# Side-chain edits in a minibinder against a bacterial carrier domain

The binder covers a largely helical surface of a bacterial carrier domain-containing protein, where a patch of leucines lies beside a proline and several acidic residues. Every structure and every effect on binding described here is predicted by computation rather than measured.

Target sequence: MLEKVRGIAADVLQVGTGEITPQSSTETIEGWDSLRHLSLILAFEQEFGVQFEPEDIDSMNSVERIVGVLEAKLDHRA

Starting minibinder, 70 residues: SVNEDEVAAEVRRRLEEIAGGKYPELVERNYRLFRAFLEVNRGKLSAAAIDRAAQIIIDKFDYEVAELNQ

A model of the two together, with the target as the first chain:
Amino acid sequence: MLEKVRGIAADVLQVGTGEITPQSSTETIEGWDSLRHLSLILAFEQEFGVQFEPEDIDSMNSVERIVGVLEAKLDHRA
Amino acid sequence: SVNEDEVAAEVRRRLEEIAGGKYPELVERNYRLFRAFLEVNRGKLSAAAIDRAAQIIIDKFDYEVAELNQ
Repeated sequence: MLEKVRGIAADVLQVGTGEITPQSSTETIEGWDSLRHLSLILAFEQEFGVQFEPEDIDSMNSVERIVGVLEAKLDHRA
Repeated sequence: SVNEDEVAAEVRRRLEEIAGGKYPELVERNYRLFRAFLEVNRGKLSAAAIDRAAQIIIDKFDYEVAELNQ
């Protein structure tokens, strides 16, 4: 899961995958603004077949937090 | 295109409705975010993707306004 999340994040944020770590966040990546955040949400919804709730989106401000939300949503369906 | 303009107008209407005459700067900020999203992704989105983006913005705003009104 982490590798897929890193790939999508690198593509949407227009940075190299080597620049994306679990700690990468809206505070550490300059281009991670509200516009790119919306694009990321959509990309993750399409890739993983989930729909995020507003409170999920509020918490999804780093790669590791995004992975955590995705894991919870996919586990809930299982 | 015309479909995108119609969706954007609906987004603005819904944001204003949720705001109830309050938070005009937040309404404007979220509307401009949606317009910027459409512009950056021109020609790359299905109608379904556009509608989902609109839904995300509207639902997040509804959540935020509910918290602000507490």

From the binder's second helix, L33 contacts target S34 and L35, F37 spans L35, L38 and L42, and V40 meets L35. From its third helix, I56 and I57 share target L38, R52 forms a salt bridge with target E45, and K60 and Y63 cover the region around target P54. This sequence is the initial working design, against which candidates are compared until one replaces it.

## A53->I

The candidate A53->I scores about level with the working design. In the third helix, alanine only grazes target L38 and L42, while isoleucine rests against L42. Binder L33 gains L38, but I56 loses both leucines and V40 loses L35, so the changes may cancel. Alanine stays.

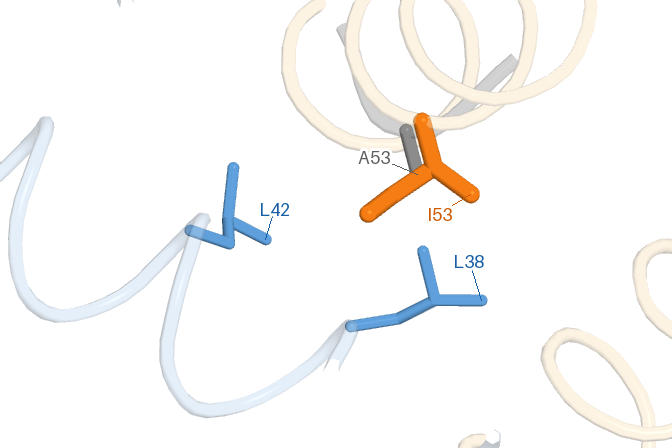
A53->I beside target L38 and L42, with the old side chain gray, the new one orange and target residues blue. Here and below, any dashes link polar atoms that lie close in one sampled model; the text counts only contacts that most of the models share.

## A49->E + D59->E

The predicted effect of A49->E + D59->E is negative. The binder adopts a different pose: position 49 trades marginal contact with target L42 and Q46 for a brush with L35, and position 59 leaves P54. Added negative charge may suit this acidic neighborhood poorly, though neither edit is isolated. Both are dropped.

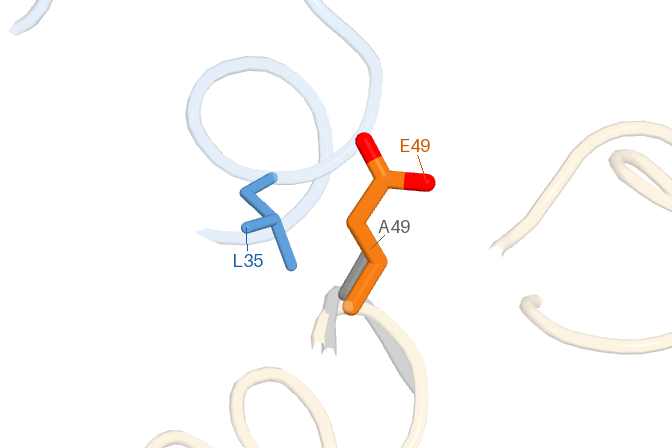
A49->E near target L35, with the old binder laid onto the new pose.

## K60->Q

K60->Q comes out ahead in the prediction. Lysine lies against target I57; glutamine preserves that contact and adds P54. A shorter, neutral side chain plausibly settles more easily against these nonpolar residues. Q60 enters the working design.

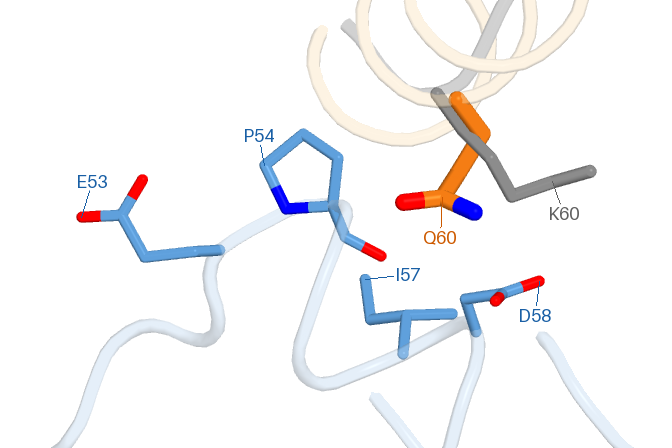
K60->Q among target E53, P54, I57 and D58.

## L33->V

L33->V is expected to leave affinity essentially unchanged. Valine, one carbon smaller, still meets target S34 but gives up L35, suggesting that the full reach of leucine is dispensable. The working design retains L33.

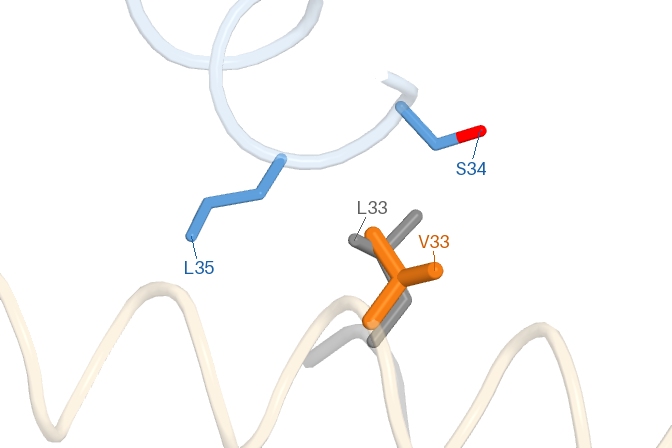
L33->V next to target S34 and L35.

## R52->E + Y63->R

The pair R52->E + Y63->R scores far below the working design and is discarded. Besides pairing with target E45, R52 contacts L42 and Q51 and hydrogen-bonds to the F52 backbone. In the altered pose, E52 sits against target L35 instead, and R63 keeps none of tyrosine's contacts with P54, E55 and D58. Reversing the charge opposite E45 is a plausible cause, but is not tested alone.

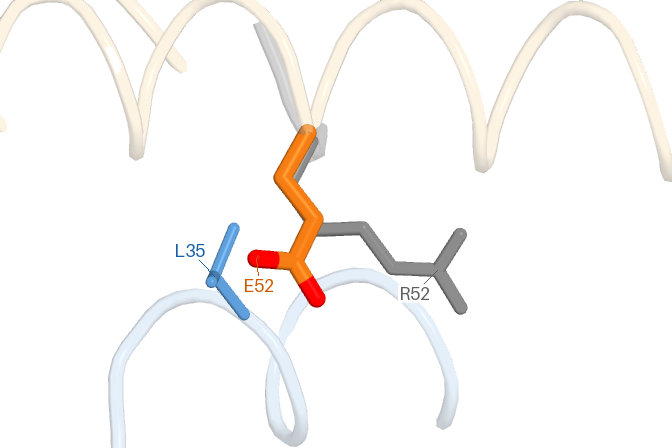
R52->E and target L35, with the old binder superimposed on the new pose.

## D59->N

With D59->N, the predicted effect is neutral. Aspartate and its uncharged counterpart both merely skim target P54, so the charge at this peripheral position appears to matter little. The edit is not kept.

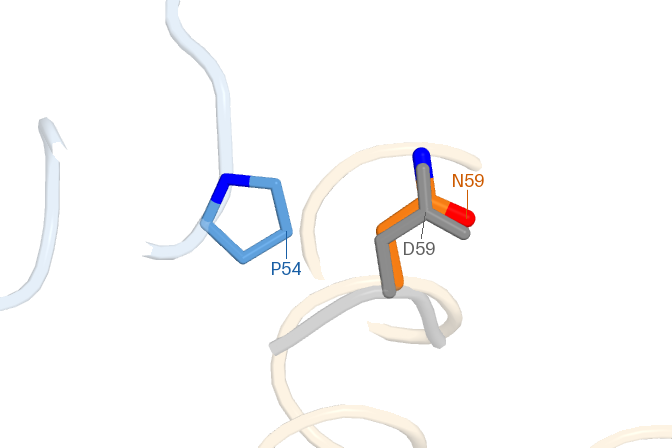
D59->N near target P54.

## F37->Y + A49->T

F37->Y + A49->T is superior by the score. Tyrosine maintains the aromatic coverage of target L35, L38 and L42. Threonine replaces an alanine that scarcely reaches L42 and makes a hydrogen bond to target Q46. That bond is an attractive explanation, although the contributions of the two edits cannot be separated. Both join the working design.

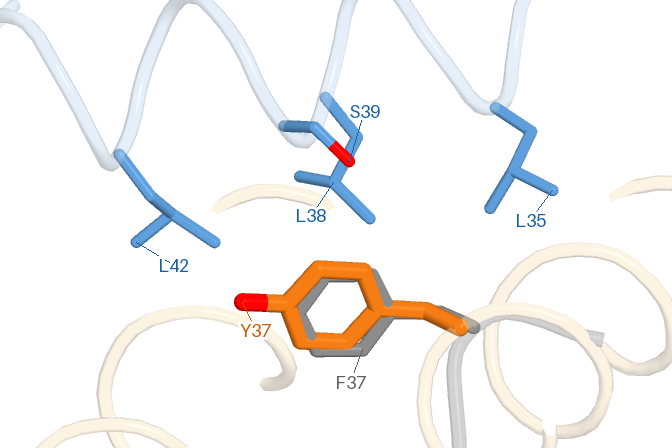
F37->Y with target L35, L38, S39 and L42.

## A36->I

A36->I finishes about even in the prediction. The larger side chain turns a glancing approach to target L35 into real packing. Binder L33 and Y37 already contact that leucine, which may make further coverage redundant. A36 remains.

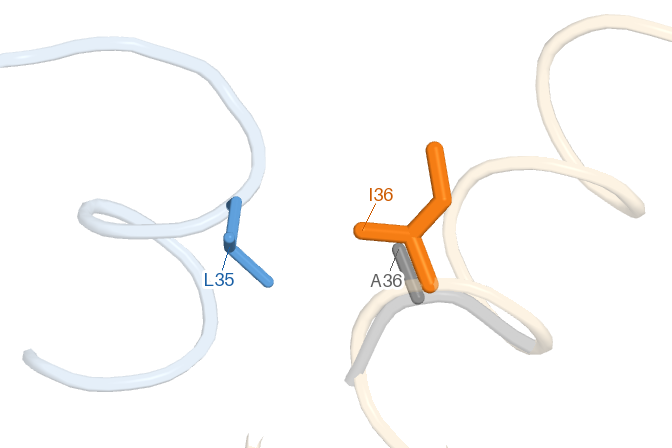
A36->I beside target L35.

## L33->A

L33->A is expected to reduce affinity greatly. Alanine loses target L35 and barely reaches S34, and a new contact between binder A53 and target L38 does not compensate. Since valine is tolerated without L35, the likely requirement is enough bulk to fill the space against S34. Leucine is retained.

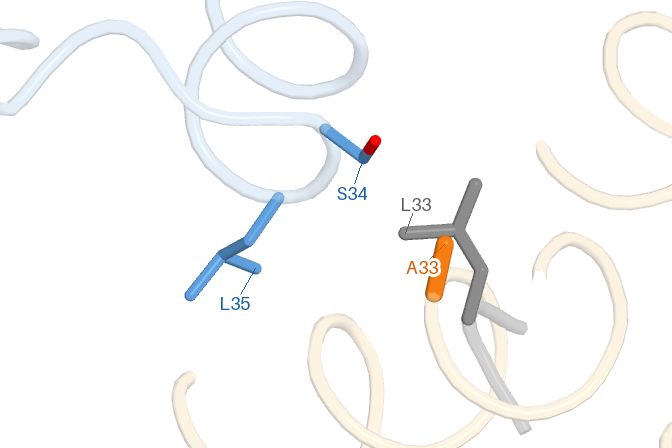
L33->A facing target S34 and L35.

## Q60->L

By the score, Q60->L is roughly equivalent to the working design. Leucine contacts target P54 and I57 just as glutamine does, which suggests that fit matters more here than the amide group. Q60 stays in place.

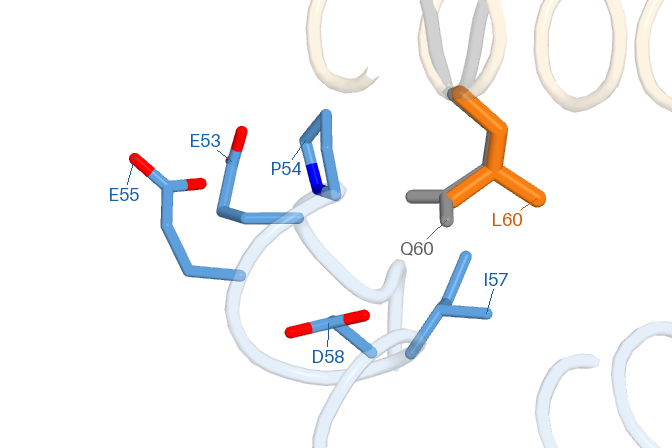
Q60->L amid target E53, P54, E55, I57 and D58.

## T49->S + Y63->G

T49->S + Y63->G comes out far behind in the prediction. Serine preserves the hydrogen bond to target Q46, whereas glycine abandons P54, E55 and D58. Binder Q60 exchanges P54 for a hydrogen bond to D58, and I56 gains target I57. Losing the ring, together with glycine's low helix propensity, is the likelier cause, though unproven in a paired change. Neither edit is adopted.

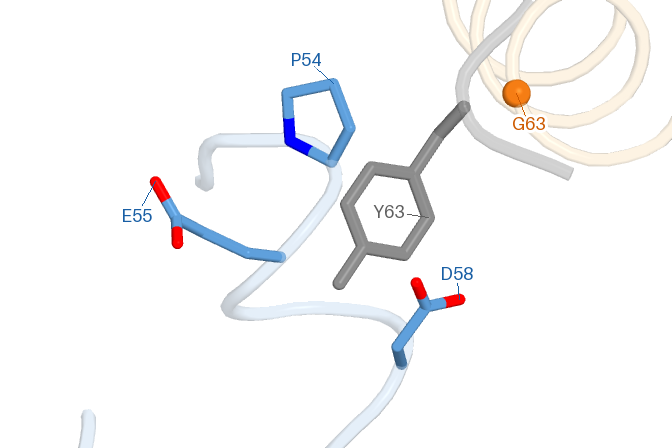
Y63->G opposite target P54, E55 and D58.

## Y37->Q + R52->T

The predicted effect of Y37->Q + R52->T is strongly negative. No reliable binding arrangement emerges, so the new contacts are unknown. The pair removes both the ring over the target leucines and the charge that pairs with target E45; either loss could be responsible. The working design is unchanged.

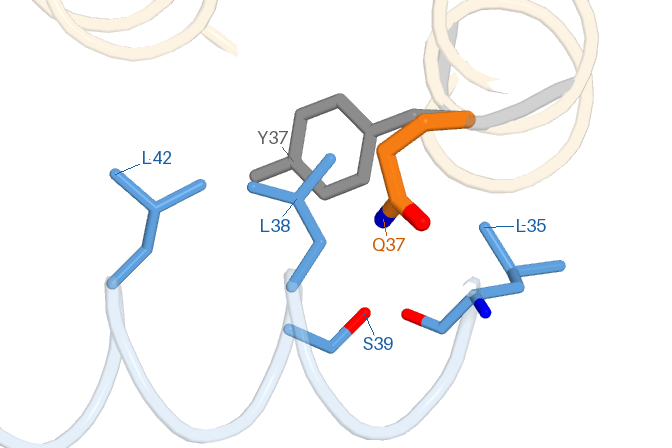
Y37->Q near target L35, L38, S39 and L42, with the variant laid onto the earlier pose.

## I56->H + Y63->N

I56->H + Y63->N is far inferior by the score and is set aside. The candidate cannot be placed on the target with confidence. In the working design, I56 lies against target L38 and L42, and Y63 against P54, E55 and D58. A polar ring and a short amide may weaken both regions at once.

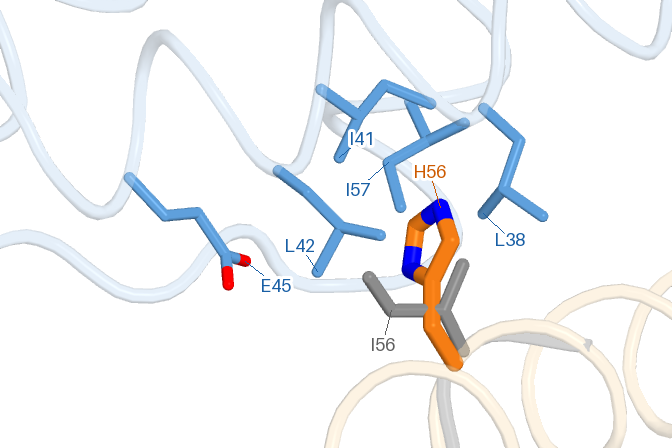
I56->H among target L38, I41, L42, E45 and I57, with the variant placed in the earlier pose.

## Y63->R

On its own, Y63->R scores on a par with the working design, which keeps tyrosine. Arginine still covers target P54 and E55 and forms salt bridges with E55 and D58. Nearby contacts shift, with binder Q60 losing P54 and hydrogen-bonding to D58. This tolerance points toward R52->E as the main liability in the earlier pair, although the background sequence now differs.

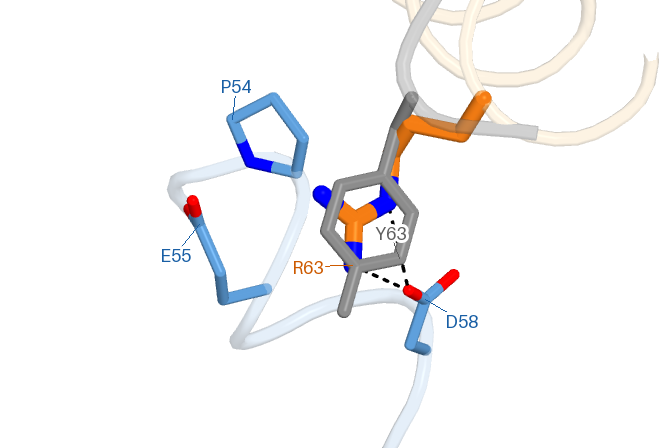
Y63->R alongside target P54, E55 and D58.

## I57->E

The binder edit I57->E is expected to reduce affinity. Both side chains contact target L38, so contacts alone do not explain the result. The probable cost lies in holding a carboxylate against a leucine, partly withdrawn from water. Isoleucine is kept.

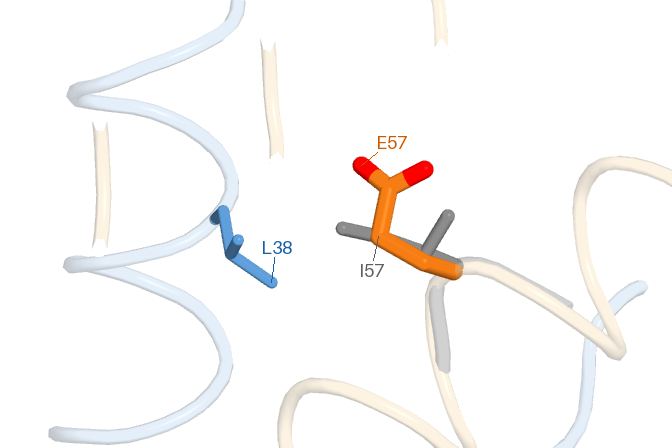
Binder I57->E beside target L38.

## A53->M + Q60->V

A53->M + Q60->V scores below the working design. Methionine reaches target L38 and L42, and binder L33 gains L38, but Y37 and I56 lose that leucine and T49 loses its bond to Q46. Valine holds target I57 without P54. Crowding at position 53, shorter reach at 60, or both may account for the decline, and the pair is dropped.

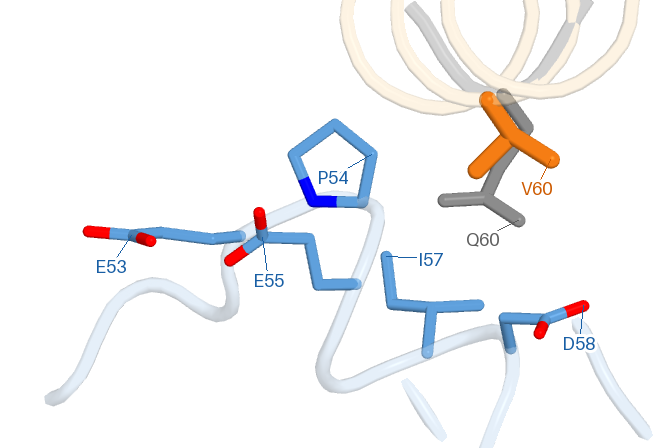
Q60->V with target E53, P54, E55, I57 and D58.

## A53->K + Q60->F

A53->K + Q60->F falls far behind in the prediction, and there is no trustworthy pose from which to read contacts. Lysine could bring charge against target L42, which alanine only skims, while phenylalanine may be too bulky for glutamine's place beside target P54 and I57. Neither is carried forward.

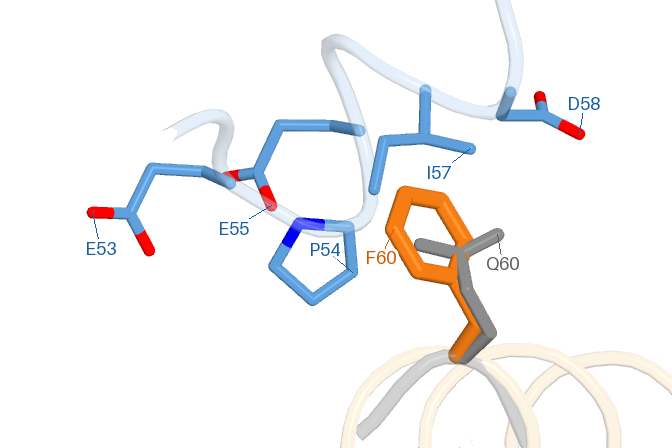
Q60->F near target P54, I57 and their neighbors, with the variant overlaid on the earlier pose.

## R52->T + I56->L

R52->T + I56->L has a large negative predicted effect and is not retained. The pose changes: T52 meets target L35 in place of arginine's network around E45, and L56 keeps L38 but not L42. This fits a role for R52 in orienting the binder, although the leucine edit may contribute.

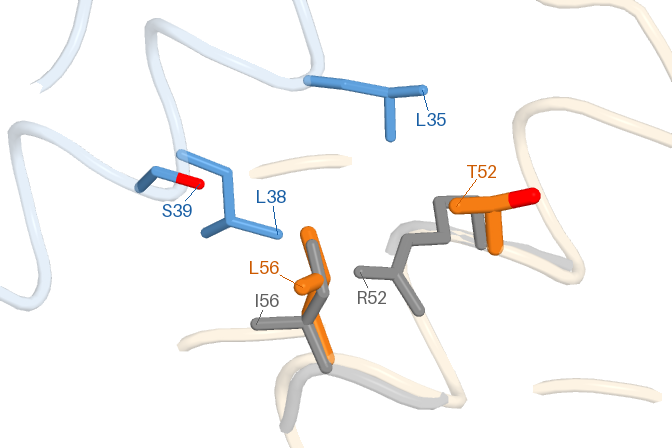
R52->T + I56->L near target L35, L38 and S39, with the old binder laid onto the new pose.

## The resulting design and the target's preferences

The best design overall carries F37->Y + A49->T + K60->Q. It scores above the starting sequence, and its interface is predicted with confidence.

Final sequence: SVNEDEVAAEVRRRLEEIAGGKYPELVERNYRLFRAYLEVNRGKLSAATIDRAAQIIIDQFDYEVAELNQ

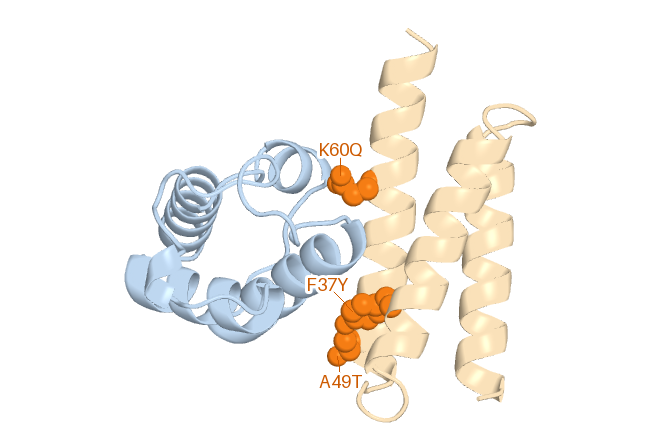
The final complex, with the target pale blue, the binder pale orange and side chains that differ from the start as orange spheres.

The predictions favor hydrophobic coverage of target L35, L38 and L42, supplied by an aromatic ring at binder position 37 and aliphatic side chains at 33, 56 and 57. Valine suffices at 33, but alanine does not, and glutamate is disfavored at 57. Extra bulk at 36 or 53 brings no predicted gain.

Around this core, the favored design pairs binder R52 with target E45 and the F52 backbone, and a small hydroxyl-bearing residue at 49 with target Q46. Every candidate lacking R52 fares far worse, though each carries a second edit. Binder position 60 does best with a neutral, medium-sized side chain, glutamine or leucine, that reaches both target P54 and I57. Position 63 suits a long one, tyrosine or arginine, extending over target P54, E55 and D58. With the caution due to paired edits, the predictions argue against shortening 63, placing polar or charged groups on the leucine patch, and adding acids near the target's own.